The binder covers a patch of loops and neighboring strands, rich in proline, threonine and nonpolar side chains, on a proteinase inhibitor I42 chagasin domain-containing protein from Bacillales.

The target sequence is: MQQVGLESNGQMLTLQVQKQLEILLPSNPTTGYMWVEIHKGDMKFFRLDSSDIITDGSIEQYGKGGHQRWLITSISPGQSDILFRYQQPWDDTTIDQTFQLTVVVSV

The starting design, an 88-residue minibinder, is: MREYFLEILESLLESKVEVDEDKVYKYIEKRLKSPRERRLVEELIEELKKEAEIDAAVEKLERAYREGVSPYIIQLVMVAMIKRLRSR

Predicted structure:
Amino acid sequence: MQQVGLESNGQMLTLQVQKQLEILLPSNPTTGYMWVEIHKGDMKFFRLDSSDIITDGSIEQYGKGGHQRWLITSISPGQSDILFRYQQPWDDTTIDQTFQLTVVVSV
Amino acid sequence: MREYFLEILESLLESKVEVDEDKVYKYIEKRLKSPRERRLVEELIEELKKEAEIDAAVEKLERAYREGVSPYIIQLVMVAMIKRLRSR
Repeated sequence: MQQVGLESNGQMLTLQVQKQLEILLPSNPTTGYMWVEIHKGDMKFFRLDSSDIITDGSIEQYGKGGHQRWLITSISPGQSDILFRYQQPWDDTTIDQTFQLTVVVSV
Repeated sequence: MREYFLEILESLLESKVEVDEDKVYKYIEKRLKSPRERRLVEELIEELKKEAEIDAAVEKLERAYREGVSPYIIQLVMVAMIKRLRSR
């Protein structure tokens, strides 16, 4: 499974159908800031899931240096962008950073 | 997760972070994933309103986590409750 972080901001990544991509972005919960999904992409081509639901064995988002984690699961060929903003989620005047990724799904 | 929640809560309580509680609750509503999670979060908030001690508050946060509430939602609840918890 491919994993990307802030270094992939503004990039285009190609993912074959029925594959997964993990996004890990640094986040500090003690500041009230967190990454907010502004655009989740087109669900025809891929599904974006927040992995902030804890499953057996791991709370990696909070136990590995303060990261938020998402999982992209490719569905069918196509292209769409995702956009996240690092802010206090309830206050759009506090935007600190953005993360944009173009996800291309291919056969 | 008890120590992690305690660390976050203590840091928030000592910070200068100021929030509009209603705006935080409105954002939480948008992020809830199921009727079950909504119920658990509503119960958590009501229990925290009655809680006077940090250790007991952390126990309730940990229980919500074990029952399946997202750590993100728990973080947002702590942020929403800052003023109430500081006044105790």

All structures and binding changes here are computed, not measured.

At the start, the binder's Ile8, Ser11 and Leu12, in helix 1, lie against the target's Pro29–Thr30 loop, and its Val19, Lys23, Val24, Leu76 and Val79 gather around target Trp90. In helix 2, Tyr27 meets target Pro89 and Arg31 forms a salt bridge with target Glu37, while helix 5 covers target Met34. Every substitution is in the binder, and each variant is compared with the reference, the best design so far.

The V19R variant is predicted to bind the target worse than the starting design. Arginine at this loop position still touches target Trp90, as valine does, so no lost contact explains the result. A long, charged side chain may suit this largely nonpolar cluster less well.

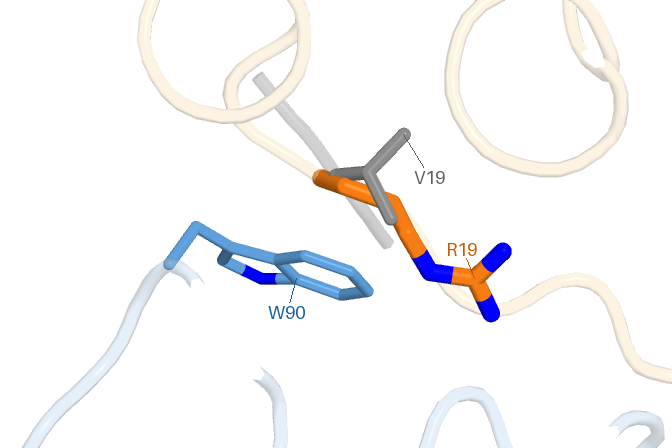
V19R is shown beside target Trp90, with the old side chain gray, the new one orange and the target blue. Dashes in these pictures mark polar contacts in a single prediction; the discussion ignores those that don't recur across predictions.

The binder with S11T, L12V and Y27H falls far below the reference in predicted binding. The original residues contact target Thr30 and Pro89, but the variant cannot be placed reliably on the target. Its contacts are therefore unknown, and no single substitution can take the blame.

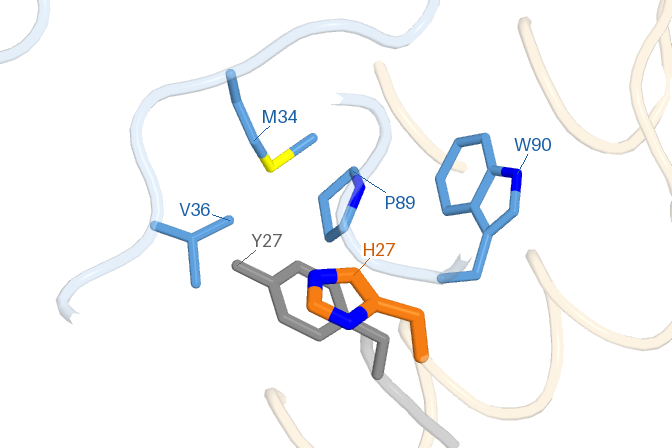
Y27H is shown with target Met34, Val36, Pro89 and Trp90.

Next is the binder carrying L12I, which is expected to underperform the reference. Leu12 rests on target Thr30, whereas the variant has no dependable binding geometry. Isoleucine is the same size but branches nearer the backbone, which may fit this helical site poorly.

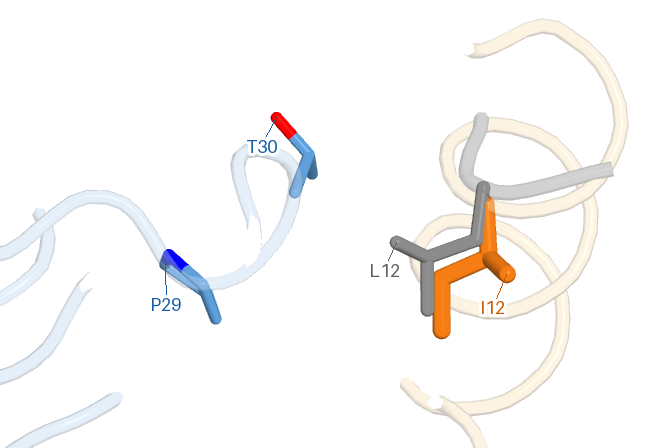
L12I is laid onto the earlier design's pose, beside target Pro29 and Thr30.

The Y72M variant is predicted to bind about as well as the reference and is set aside. In helix 5, methionine keeps tyrosine's contacts with target Met34 and Gln68 but loses target Asp52, while binder Val79 gains target Gly32. The tyrosine ring and hydroxyl thus appear replaceable.

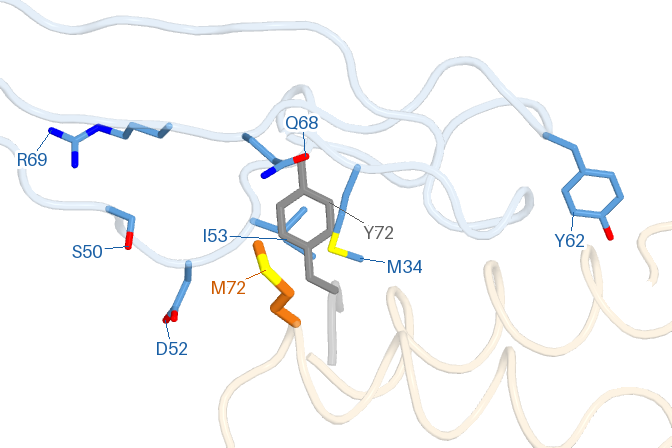
Y72M is shown among target residues including Met34, Asp52 and Gln68.

The binder with L76Y underperforms the reference in computed binding. Leu76, in helix 5, lies against both Met34 and Trp90 of the target. The larger tyrosine may crowd that space, although the variant's placement is too uncertain to tell.

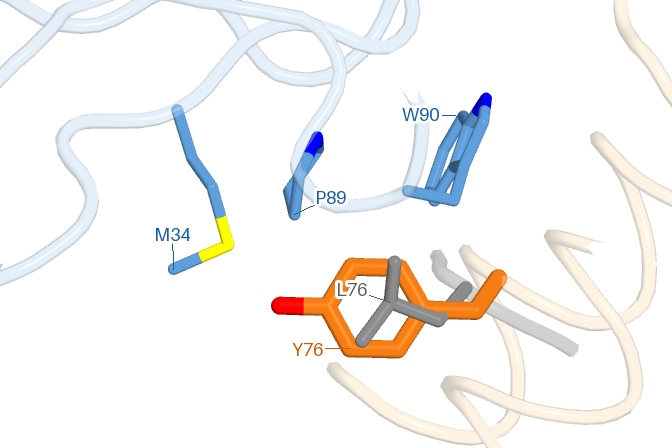
L76Y is shown with target Met34, Pro89 and Trp90.

Consider the binder carrying S11G, which is predicted to outperform the reference. Ser11 presses against target Thr30, whereas glycine only grazes it. Glycine usually destabilizes a helix, so the gain may come from giving the target loop more room. This variant becomes the reference.

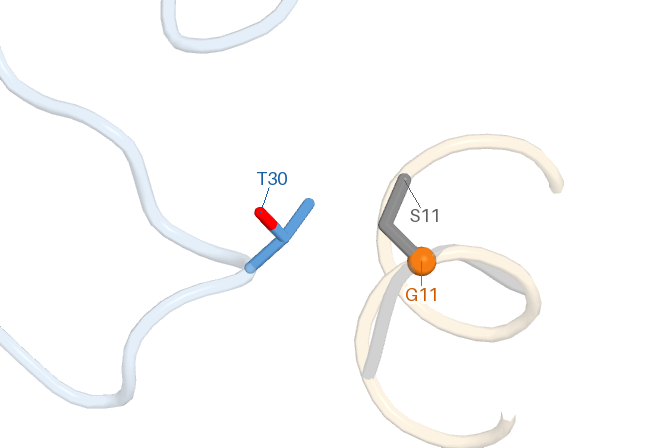
S11G is shown beside target Thr30, with the old binder laid onto the new pose.

The L12A variant is predicted to bind far worse. Alanine still reaches target Thr30, and binder Ile8 and Val79 even gain contacts with target Thr30 and Gly32, respectively. The contacts do not explain the drop, but leucine's bulk may be needed to fill the interface or support helix 1.

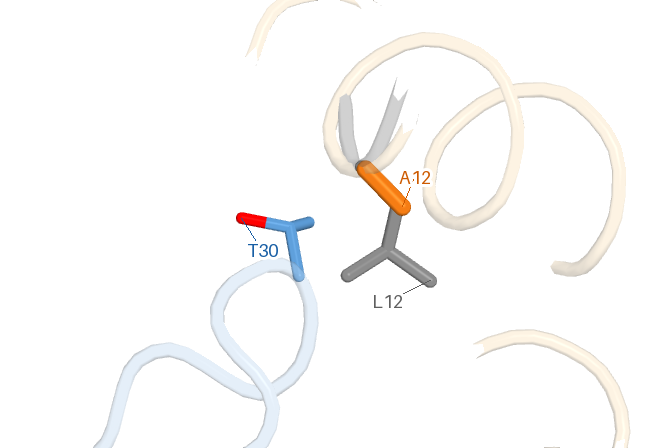
L12A is shown beside target Thr30, with the old binder superimposed on the new pose.

The binder with V17L is expected to outbind the reference. Val17, in a loop, sits against target Thr31, while leucine brushes target Thr31, Gly32 and Gln88. Its longer reach may help, though such light contacts are thin evidence. V17L joins S11G in the reference.

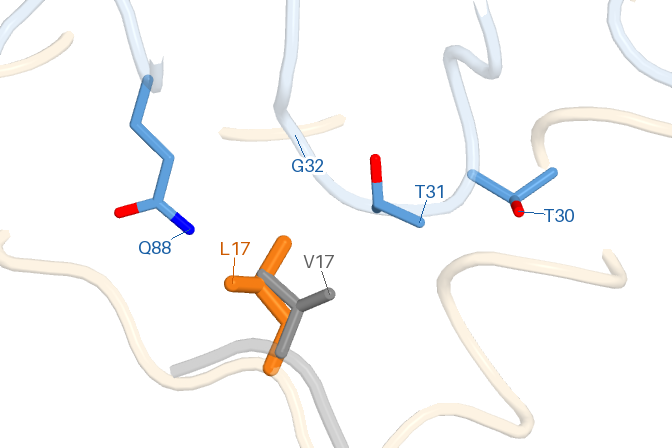
V17L is shown with target Thr30, Thr31, Gly32 and Gln88.

Next is the binder carrying E7S, which roughly matches the reference in modelled binding. Both side chains skim target Thr30 from helix 1, and serine adds only glancing contacts with target Tyr62 and Gly63. The substitution is not kept.

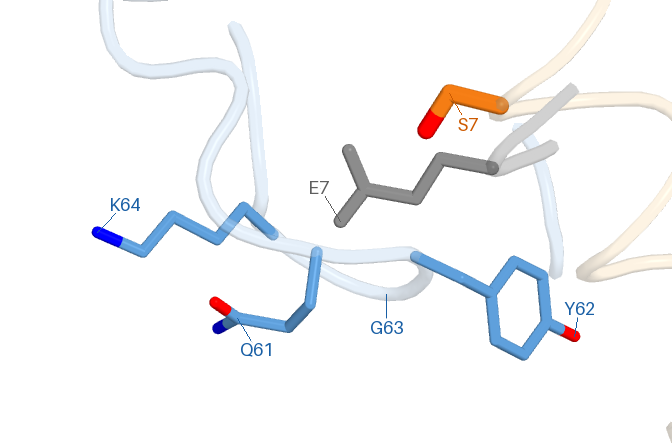
E7S is shown with target Gln61, Tyr62, Gly63 and Lys64.

The S15N variant is predicted to bind about as well as the reference. The loop residue Ser15 hardly reaches target Thr30, whereas asparagine hydrogen bonds to its backbone and side chain. These bonds may only repay the cost of removing water from the polar groups. Ser15 stays.

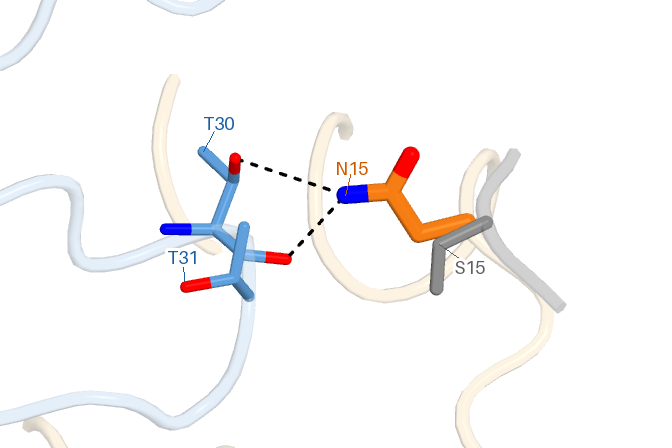
S15N is shown with target Thr30 and Thr31.

The binder with E10L, V19P and Y72F is predicted to outbind the reference. Position 10, in helix 1, makes no lasting target contact before or after, and Pro19 touches target Trp90 more lightly than valine does. Phe72 keeps target Met34 and adds target Pro89. Elsewhere, binder Leu17 settles against target Trp90, and binder Tyr4 leaves target Ile53. Proline may stiffen the loop and phenylalanine may suit its nonpolar neighbors, but their effects cannot be separated. All three substitutions are carried forward.

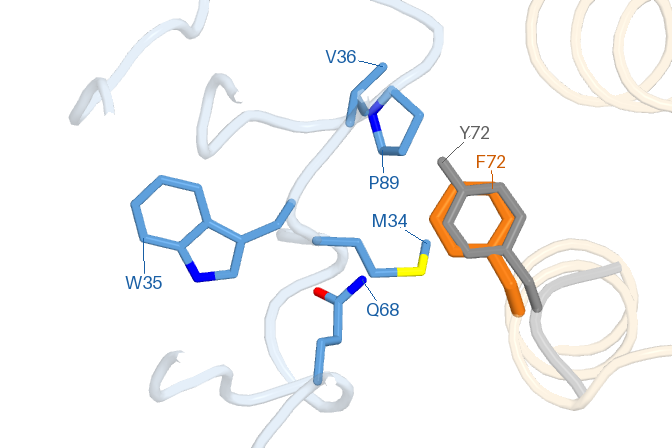
Y72F is shown with target Met34, Trp35, Val36, Gln68 and Pro89.

Now take the binder carrying L12M, which is expected to match this new reference. Methionine preserves the contact with target Thr30, while binder Ser15 gains a hydrogen bond to that residue's backbone and binder Leu17 meets target Thr31 and Gly32. Taken with the isoleucine and alanine results, this suggests a need for bulk without branching near the backbone. Leu12 is retained.

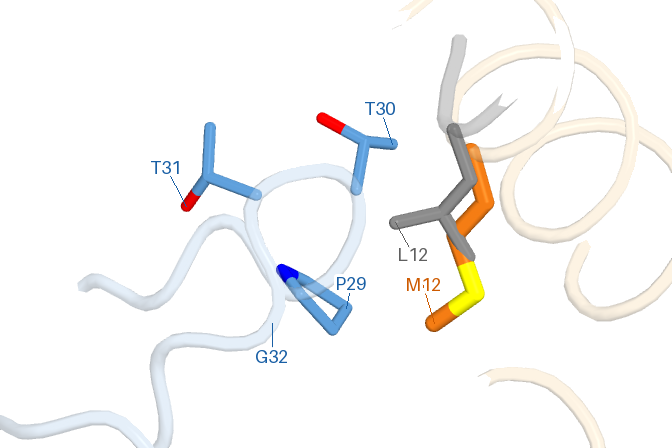
L12M is shown with target Pro29, Thr30, Thr31 and Gly32.

The E7S variant of the updated reference is again predicted to bind about as well. Serine, like glutamate, makes only marginal contact with target Thr30, so the charge seems to matter little. Glu7 remains.

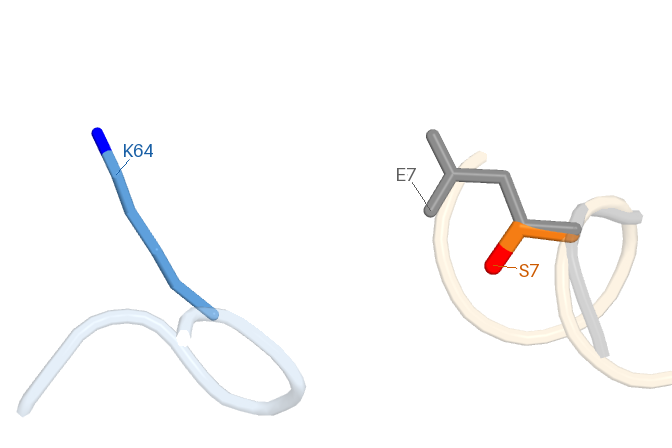
E7S is shown with target Lys64.

The binder with Q75I surpasses the reference in computed binding. In helix 5, isoleucine lies against target Pro29 and Met34, as glutamine does, but plausibly offers these nonpolar partners a better match than an amide. Binder Met1 also gains target Thr55, binder Tyr4 regains target Ile53, and binder Pro71 moves from target Asp52 to Ile53. Q75I enters the reference.

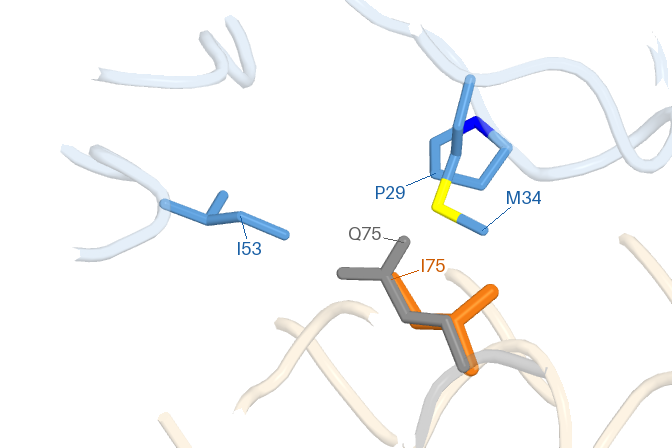
Q75I is shown with target Pro29, Met34 and Ile53.

Consider the binder carrying Y65F, which is predicted to bind on a par with the reference. Neither ring at this helix 4 position holds a contact with the target, which probably explains why losing the hydroxyl matters little. Tyr65 stays.

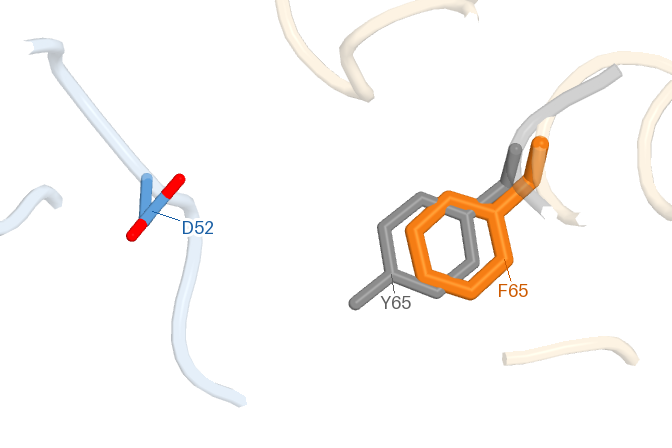
Y65F is shown with target Asp52.

The variant combining S15N, L17G and I75R is predicted to bind far worse. Asn15 hydrogen bonds to the backbone of target Thr30. Arg75 keeps target Pro29 and Met34 and adds hydrogen bonds to the target's Ser27 and Tyr33 backbone. However, Gly17 gives up target Trp90, and the binder shifts: its Pro71 gains target Asp52, but its Met1 and Tyr4 lose their hold on the target's Ile53 and Thr55 patch. The new bonds apparently cannot offset the lost packing, though no one substitution can be singled out.

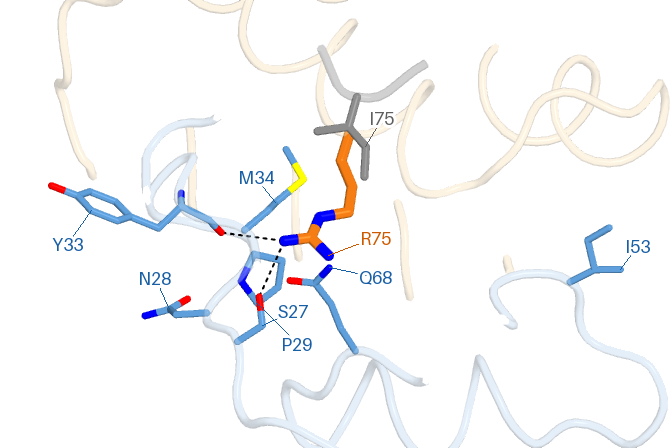
I75R is shown among target residues including Ser27, Pro29, Tyr33 and Met34.

The binder with S15N alone roughly matches the reference in predicted binding and is not adopted. Asparagine again hydrogen bonds to target Thr30, while binder Leu17 trades target Trp90 for Thr31. This points to L17G, I75R or both as the likely source of the preceding loss.

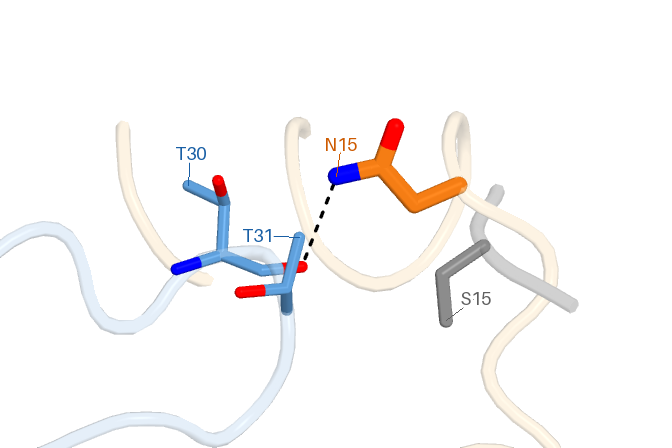
S15N is shown beside target Thr30 and Thr31.

Next is the binder carrying E7H, which is expected to bind much like the reference. Histidine grazes target Thr30 just as glutamate does, consistent with a tolerant position at the rim of the interface. The reference is unchanged.

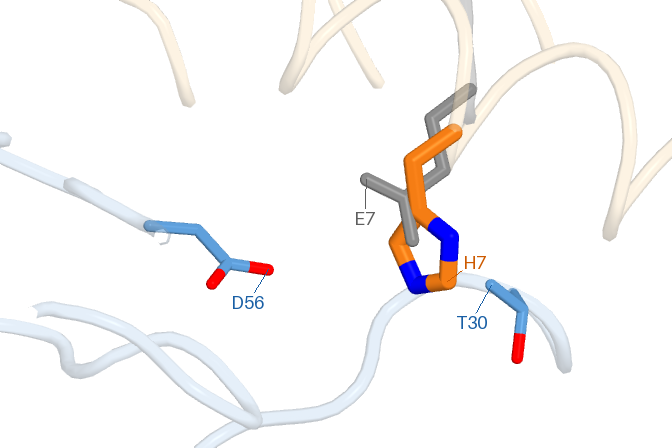
E7H is shown with target Thr30 and Asp56.

The best design overall carries E10L, S11G, V17L, V19P, Y72F and Q75I. It is predicted to bind far better than the starting design, with a confidently modelled interface.

Its sequence is: MREYFLEILLGLLESKLEPDEDKVYKYIEKRLKSPRERRLVEELIEELKKEAEIDAAVEKLERAYREGVSPFIIILVMVAMIKRLRSR

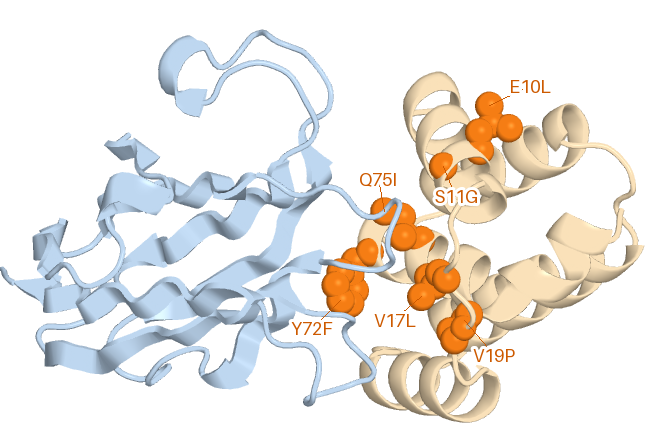
The final complex shows the target in pale blue and the binder in pale orange, with side chains that differ from the start as orange spheres.

For this target, the predictions favor close, mostly nonpolar packing. Target Trp90 is surrounded by the binder's Leu17, Pro19, Lys23, Val24, Tyr27, Leu76 and Val79, while the target's Pro29, Met34 and Pro89 are covered by the binder's Ile8, Phe72, Ile75 and Leu76. Binder Met1, Tyr4 and Pro71 extend the interface to target Ile53, and binder Arg31 keeps its salt bridge with target Glu37.

Within the binder, the predictions favor glycine at 11, leucine or methionine at 12, leucine at 17 and 76, and isoleucine at 75. Proline at 19 and phenylalanine at 72 are supported only in combination with leucine at 10, and positions 7, 15 and 65 tolerate the substitutions tried. The predictions argue against a small or β-branched residue at 12, arginine at 19, tyrosine at 76, and trading nonpolar packing for extra hydrogen bonds.